Nanobody variants against a streptococcal VOC domain-containing protein

The target was a VOC domain-containing protein from Streptococcus, possibly a single domain of it, and the binder was a nanobody (VHH). Every structure and outcome here reflects a computed prediction rather than a measurement.

Target sequence: MRMIDHFEIKVKDLQISEGFYRSFLAPLDYKLAFKTSSLISFLSPNSPHPGGDFWLTQGTQDPVHFAFLAENKEEVQACYEAGLEAGGRDNGVPGYRSEHPIYYAAFMIDLDGNNIEVVCHKE

Starting nanobody: DVQLVESGGGLVQPGGSLRLSCVASGFKLKHWRTGWVRQAPGKGLEWVSDINHVDNINYADSVKGRFAISRDNAKNTLYLQMNRLKPEDTAVYYCARHSYASRRGGKPRIYIAGQGTQVTVSS

The predicted pose of the binder on its target:
């Protein structure tokens, strides 16, 4: 199976964004993998990559859209709830997307303006 | 579907202790903010304590230092240790799940699904 090996975004406040993504990704069982004063990484479960799949570094960038894969609808709902609690802004409540018959997703604006998504392909 | 089953209430003298339990089914406690609310005779619901999916804990001022909330994720069970009980703690105690997805005006909704457990503090 092919996938993006790792992905990095630049965030304005590393400590605050660490807190947000730790909360948002916890229902997907992501763990903190690597942390210094200038970068943070998270590791998804069962990844062969010990350094981390998702990285935050200090800086500014234009907002982007990206999605995290969930195993089921409950995880999509839980991530959305966690993100709202952690200060994210609603950009699409958990629900089916009519563009694809097995596409259940939620969307949120993170603290740097990125359109983040969590999606599962289960009924 | 979502079920919350409370137990552990009873009659206790002032200064005594009780430990309440709440067994959850239909969702994983580790993914959601959950907690305790209570209803004293002839009064409305009063929030007591909650704990979120990353172990952030809040208490009402009236119970700080006397009550301790905790969770056993393996048993999907929420606990409330109540110490130094007072007559004003007399109430039916309910386990509740918070939902930010159901909010209006920025406030999360509290979902109660169980019958509660009676705590009576009396000489």

Residues were numbered sequentially along each chain, not by an antibody scheme. The site on the target was mostly helical and distinctly acidic. One helical stretch supplied Ser23, Ala26 and Pro27, followed by Asp29 in a loop. Another supplied Glu74, Glu75, Gln77, Ala78, Glu81, Ala82, Leu84 and Glu85.

In the starting nanobody's first binding loop, CDR1, Lys30 and Arg33 formed salt bridges with target Asp29 and Glu85, respectively. Between them, His31 rested on target Pro27 and Ala78, and Trp32 on target Glu81. In CDR2, Asn52 hydrogen-bonded to target Glu85, and His53 to target Ser23. In CDR3, Ser99 and the backbone of Tyr100 and Ala101 hydrogen-bonded to target Glu81.

The first variant carried p.His31Val, in CDR1, which was predicted to weaken the interaction with the target. Histidine had lain against target Pro27 and Ala78. With valine, the nanobody could not be placed reliably, so there were no new contacts to interpret. A short, branched side chain may have covered this patch less well than a ring. The starting design was retained.

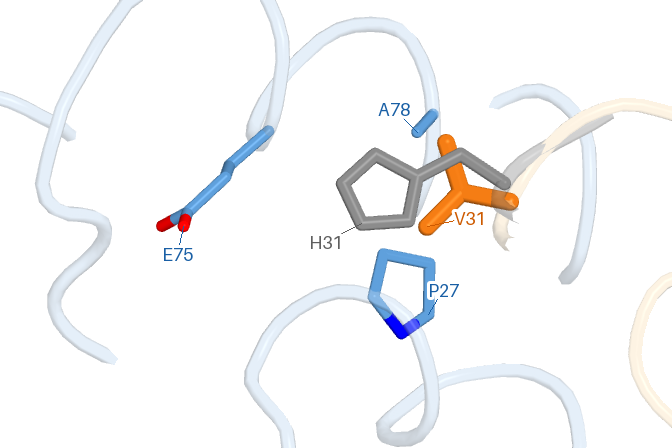
Close-up of p.His31Val laid onto the earlier design's pose, with the old side chain in gray, the new one in orange and target Pro27, Glu75 and Ala78 in blue. Dashes in these pictures mark polar contacts in a single prediction; some don't hold up in repeat predictions, and the text doesn't count them.

Predicted binding after p.Arg103Glu, in CDR3, deteriorated. Arginine had only grazed target Leu84, and the glutamate variant gave no trustworthy pose. So faint a contact explained little, but swapping a positive charge for a negative one near an acidic surface could have introduced repulsion. The edit was dropped.

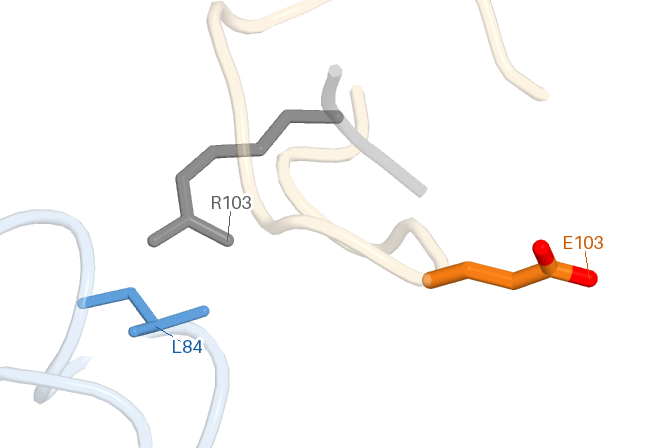
The p.Arg103Glu variant laid onto the earlier design's pose, with target Leu84.

Following p.Ser99Met, in CDR3, the modelled complex showed impaired binding. Serine had hydrogen-bonded to target Glu81, whereas with methionine the nanobody's placement was uncertain. Methionine is longer and has no hydroxyl to offer a carboxylate, and either difference may have mattered. Serine stayed.

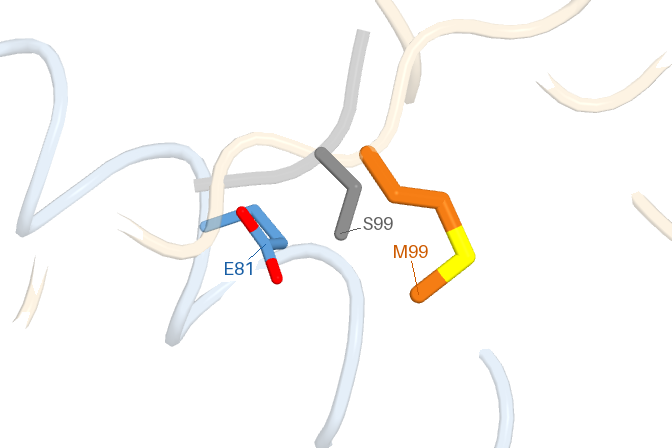
Close-up of p.Ser99Met with target Glu81.

The next edit, p.His31Tyr, was a predicted improvement on the best design so far. Tyrosine kept histidine's contacts with target Pro27 and Ala78, extended across target Glu74 and Glu75, and hydrogen-bonded to the latter. The binder's Trp32 also gained contact with target Gln77. The larger ring probably suited a nonpolar patch with an acidic rim, covering the patch while presenting a hydroxyl at its edge. The edit was carried forward.

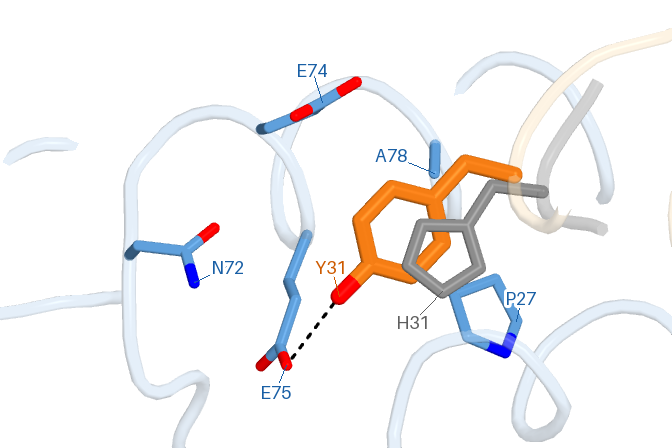
Close-up of p.His31Tyr with target Pro27, Asn72, Glu74, Glu75 and Ala78.

The neighbouring edit, p.Lys30Arg, was predicted to strengthen the interaction. Although lysine had formed a salt bridge with target Asp29 at the start, it only brushed that residue in the best design so far. Arginine restored the bridge, perhaps because its longer reach and broad guanidinium group met the carboxylate more easily. Arg30 was kept alongside Tyr31 in the binder.

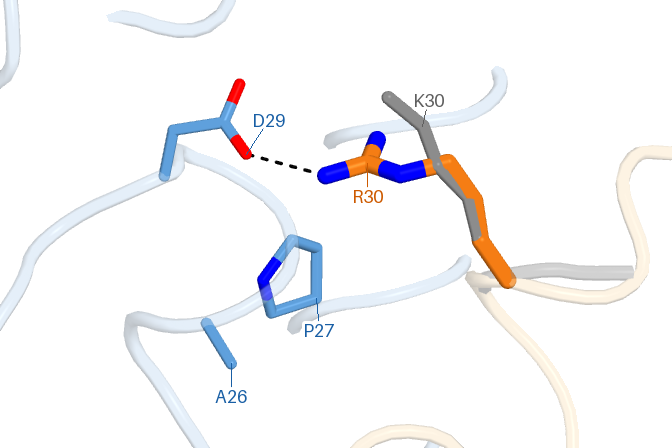
Close-up of p.Lys30Arg with target Ala26, Pro27 and Asp29.

Computed binding after p.Tyr31Arg deteriorated sharply. Like tyrosine, arginine lay against target Pro27, Glu74, Glu75 and Ala78, and it formed salt bridges with both glutamates. Binder Trp32 even gained contacts with target Glu74 and Ala78. The contacts therefore did not explain the loss. Possibly a flexible, charged chain paid more to become ordered and shed water than the salt bridges returned. Tyrosine was retained.

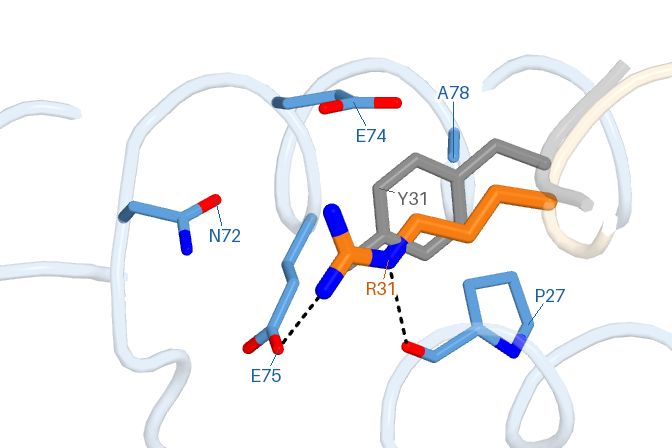
Close-up of p.Tyr31Arg with target Pro27, Asn72, Glu74, Glu75 and Ala78.

Following p.Tyr31Asn, the complex showed greatly impaired predicted binding. Asparagine still touched target Pro27 and Ala78 but lost tyrosine's contacts with Glu74 and Glu75, including the hydrogen bond. Binder Lys28 stopped resting on target Glu74, while binder Trp32 picked up target Ala78. The small amide was apparently unable to span the patch as tyrosine had, and it was not kept.

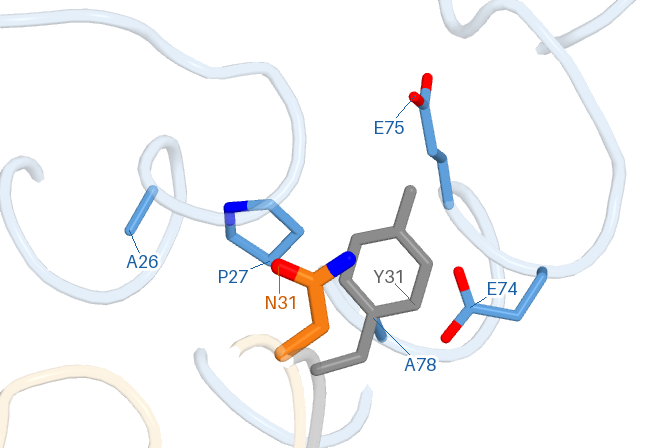
Close-up of p.Tyr31Asn with target Ala26, Pro27, Glu74, Glu75 and Ala78.

The CDR3 edit p.Ser102Asp brought essentially no predicted change from the best design so far. Neither serine nor aspartate made lasting contact with the target, which may be why a negative charge was tolerated here. Serine remained in place.

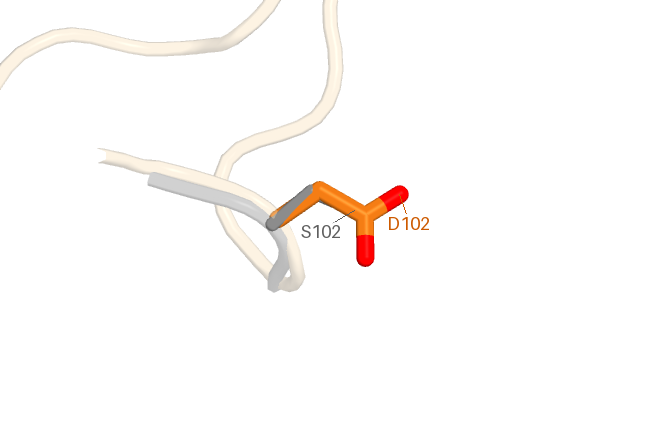
Close-up of p.Ser102Asp, with no target residue near enough to be drawn.

One position along, p.Arg103Tyr was predicted to weaken the interaction. Arginine had skimmed target Leu84 and Gly88, while tyrosine found no consistent partner. Together with the glutamate result, this suggested that the positive charge helped through longer-range attraction to the acidic site. Arginine was retained.

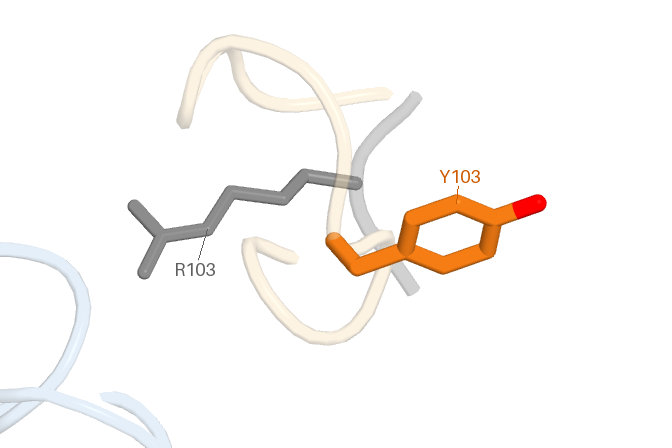
Close-up of p.Arg103Tyr, with the old binder laid onto the new pose and no target residue near enough to be drawn.

Modelled binding after p.Tyr31His, a return to the starting residue, deteriorated greatly. Histidine touched target Pro27, Glu74 and Ala78 and hydrogen-bonded to Glu74 and the Pro27 backbone, but lost tyrosine's hold on Glu75. Elsewhere, binder Lys28 lost its backbone hydrogen bond and packing with target Glu74, and binder Ala101 left target Tyr80, although binder Asn52 gained packing against target Glu85. The new hydrogen bonds seemingly could not make up for tyrosine's wider coverage and the contacts that accompanied it. Tyrosine stayed.

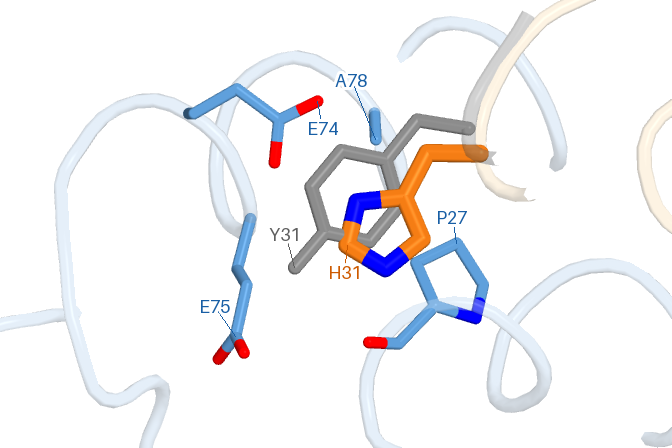
Close-up of p.Tyr31His with target Pro27, Glu74, Glu75 and Ala78.

Following p.Ser99Tyr, the computed complex showed severely impaired binding. Serine's hydrogen bond to target Glu81 gave way to a glancing contact. Binder Tyr100 gained packing against that glutamate, while binder Lys28 lost its packing against target Glu74. As with methionine, the likely problem was a bulky side chain where a small hydrogen-bond donor had fitted, since tyrosine carries its hydroxyl much farther from the backbone. The edit was dropped.

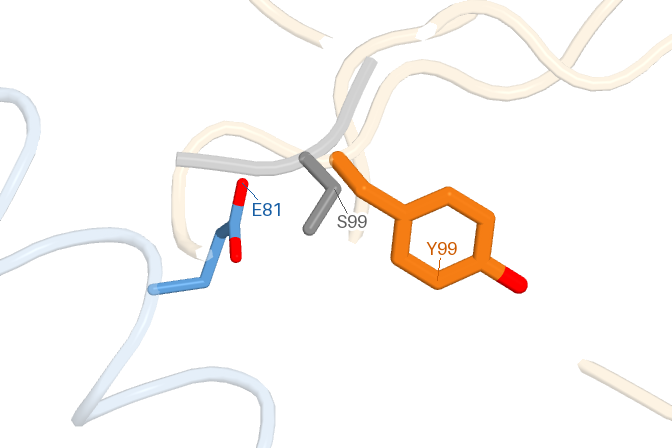
Close-up of p.Ser99Tyr with target Glu81.

Near the end of CDR3, p.Tyr111Ala was a predicted improvement on the best design so far. Neither residue engaged the target steadily, and packing was lost between binder Lys28, His53 and Ala101 and target Glu74, Ser23 and Tyr80, respectively. The contacts did not account for the gain, though removing a large ring might have let the loop settle differently. Alanine was carried forward.

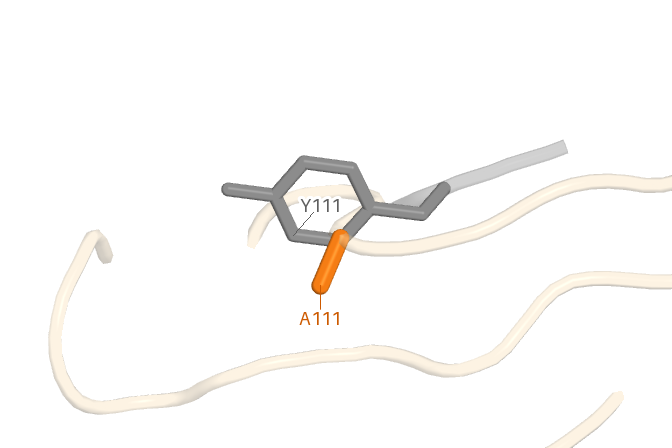
Close-up of p.Tyr111Ala, with no target residue near enough to be drawn.

In CDR2, p.Asn52Val was predicted to weaken the interaction greatly. Asparagine had hydrogen-bonded to target Glu85, and with valine no dependable pose emerged. Valine's side chain cannot donate that bond and would presumably have put a nonpolar branch beside a charged group. Asparagine was retained.

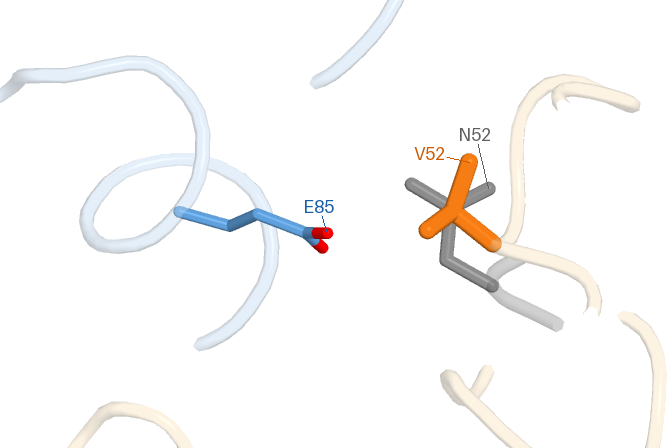
Close-up of p.Asn52Val with target Glu85.

Predicted binding after p.Arg103Tyr, now made in the binder carrying Ala111, deteriorated again. Arginine's light touch on target Leu84 disappeared, and tyrosine made no persistent contact in its place. The repeat was consistent with a role for the charge, and arginine stayed.

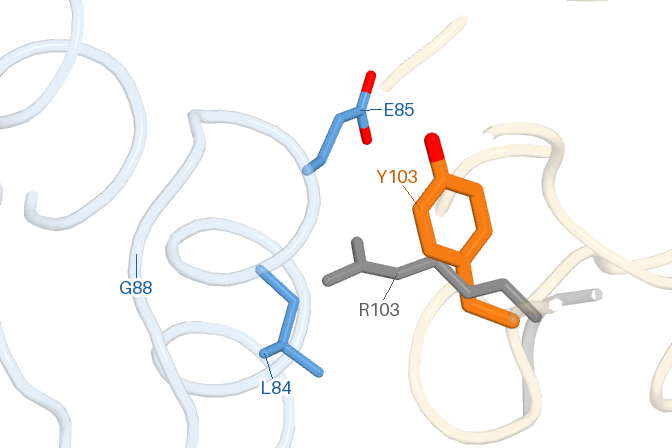
Close-up of p.Arg103Tyr with target Leu84, Glu85 and Gly88.

Following p.Ser102Gly, the modelled complex showed improved binding. Neither residue held a stable contact with the target, and binder Ala101 lost its backbone hydrogen bond to target Glu81, so the contacts offered no explanation. Glycine allows backbone angles less accessible to serine or aspartate and may have eased a turn in CDR3. The edit was kept.

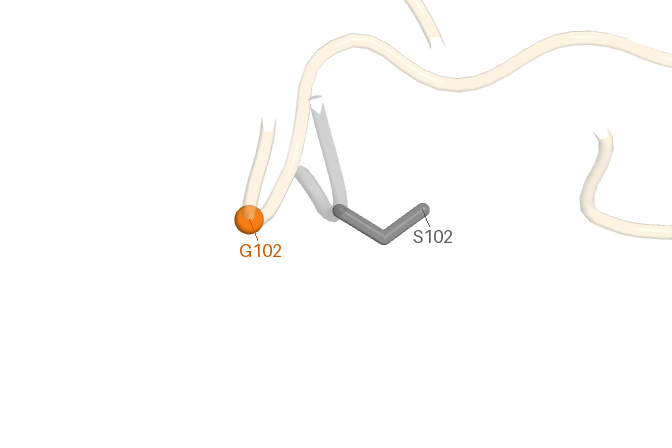
Close-up of p.Ser102Gly, with no target residue near enough to be drawn.

The CDR1 edit p.Phe27Arg was a predicted regression from the best design so far. Phenylalanine and arginine each only brushed target Glu74, so the added charge brought no salt bridge, and binder Tyr31 lost its hydrogen bond to target Glu75. The phenylalanine ring may have supported the loop shape that positioned that tyrosine. Phenylalanine was retained.

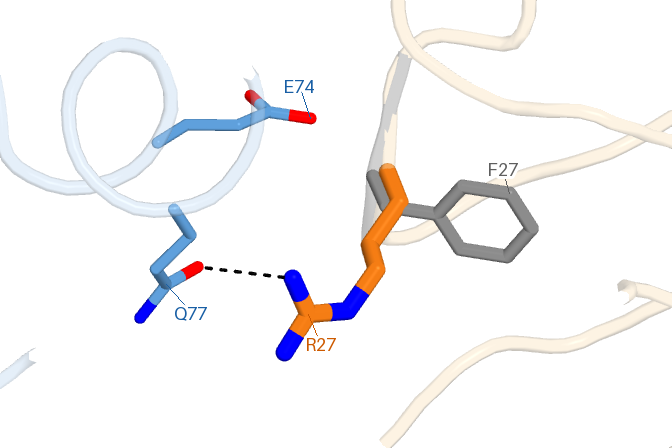
Close-up of p.Phe27Arg with target Glu74 and Gln77.

The best design overall combined p.Lys30Arg, p.His31Tyr, p.Ser102Gly and p.Tyr111Ala. Its predicted binding ranked far above that of the starting nanobody, and its interface was modelled with confidence.

Final nanobody: DVQLVESGGGLVQPGGSLRLSCVASGFKLRYWRTGWVRQAPGKGLEWVSDINHVDNINYADSVKGRFAISRDNAKNTLYLQMNRLKPEDTAVYYCARHSYAGRRGGKPRIAIAGQGTQVTVSS

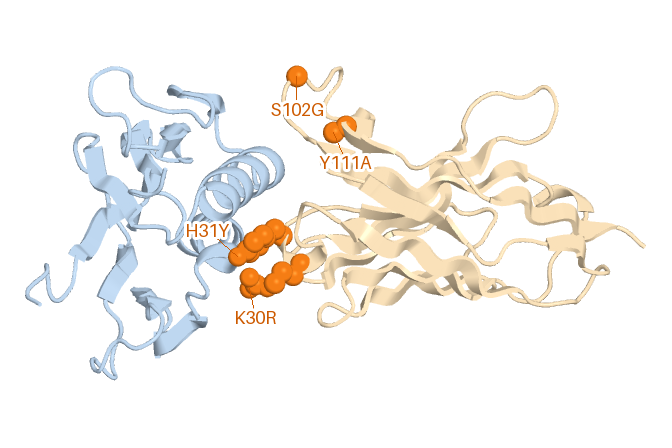
The whole final complex, with the target in pale blue, the binder in pale orange and the side chains that differ from the start as orange spheres.

Taken together, the predictions favored a binder that met this target's carboxylates with well-placed donors and positive charges while covering the nonpolar surface between them. In CDR1, that meant arginine at position 30 for target Asp29, and tyrosine at 31 to span target Pro27 and Ala78 and reach Glu75. Small polar side chains were favored at binder positions 52 and 99, asparagine for target Glu85 and serine for target Glu81. The rest of the interface was never varied: binder Lys28 and Trp32 hydrogen-bonded to target Glu74, binder Arg33 paired with target Glu85, binder His53 hydrogen-bonded to target Ser23, and binder Tyr100 lay over target Leu84 and Glu85.

Away from the main contacts, the predictions favored phenylalanine at binder position 27, glycine at 102, arginine at 103 and alanine at 111. They argued against bulk at 99, valine at 52, removal of the positive charge at 103, and every alternative to tyrosine tried at 31. They also argued against adding positive charge simply because the site was acidic: arginine was favored at 30 and 103 but disfavored at 27 and 31, where an aromatic ring served better.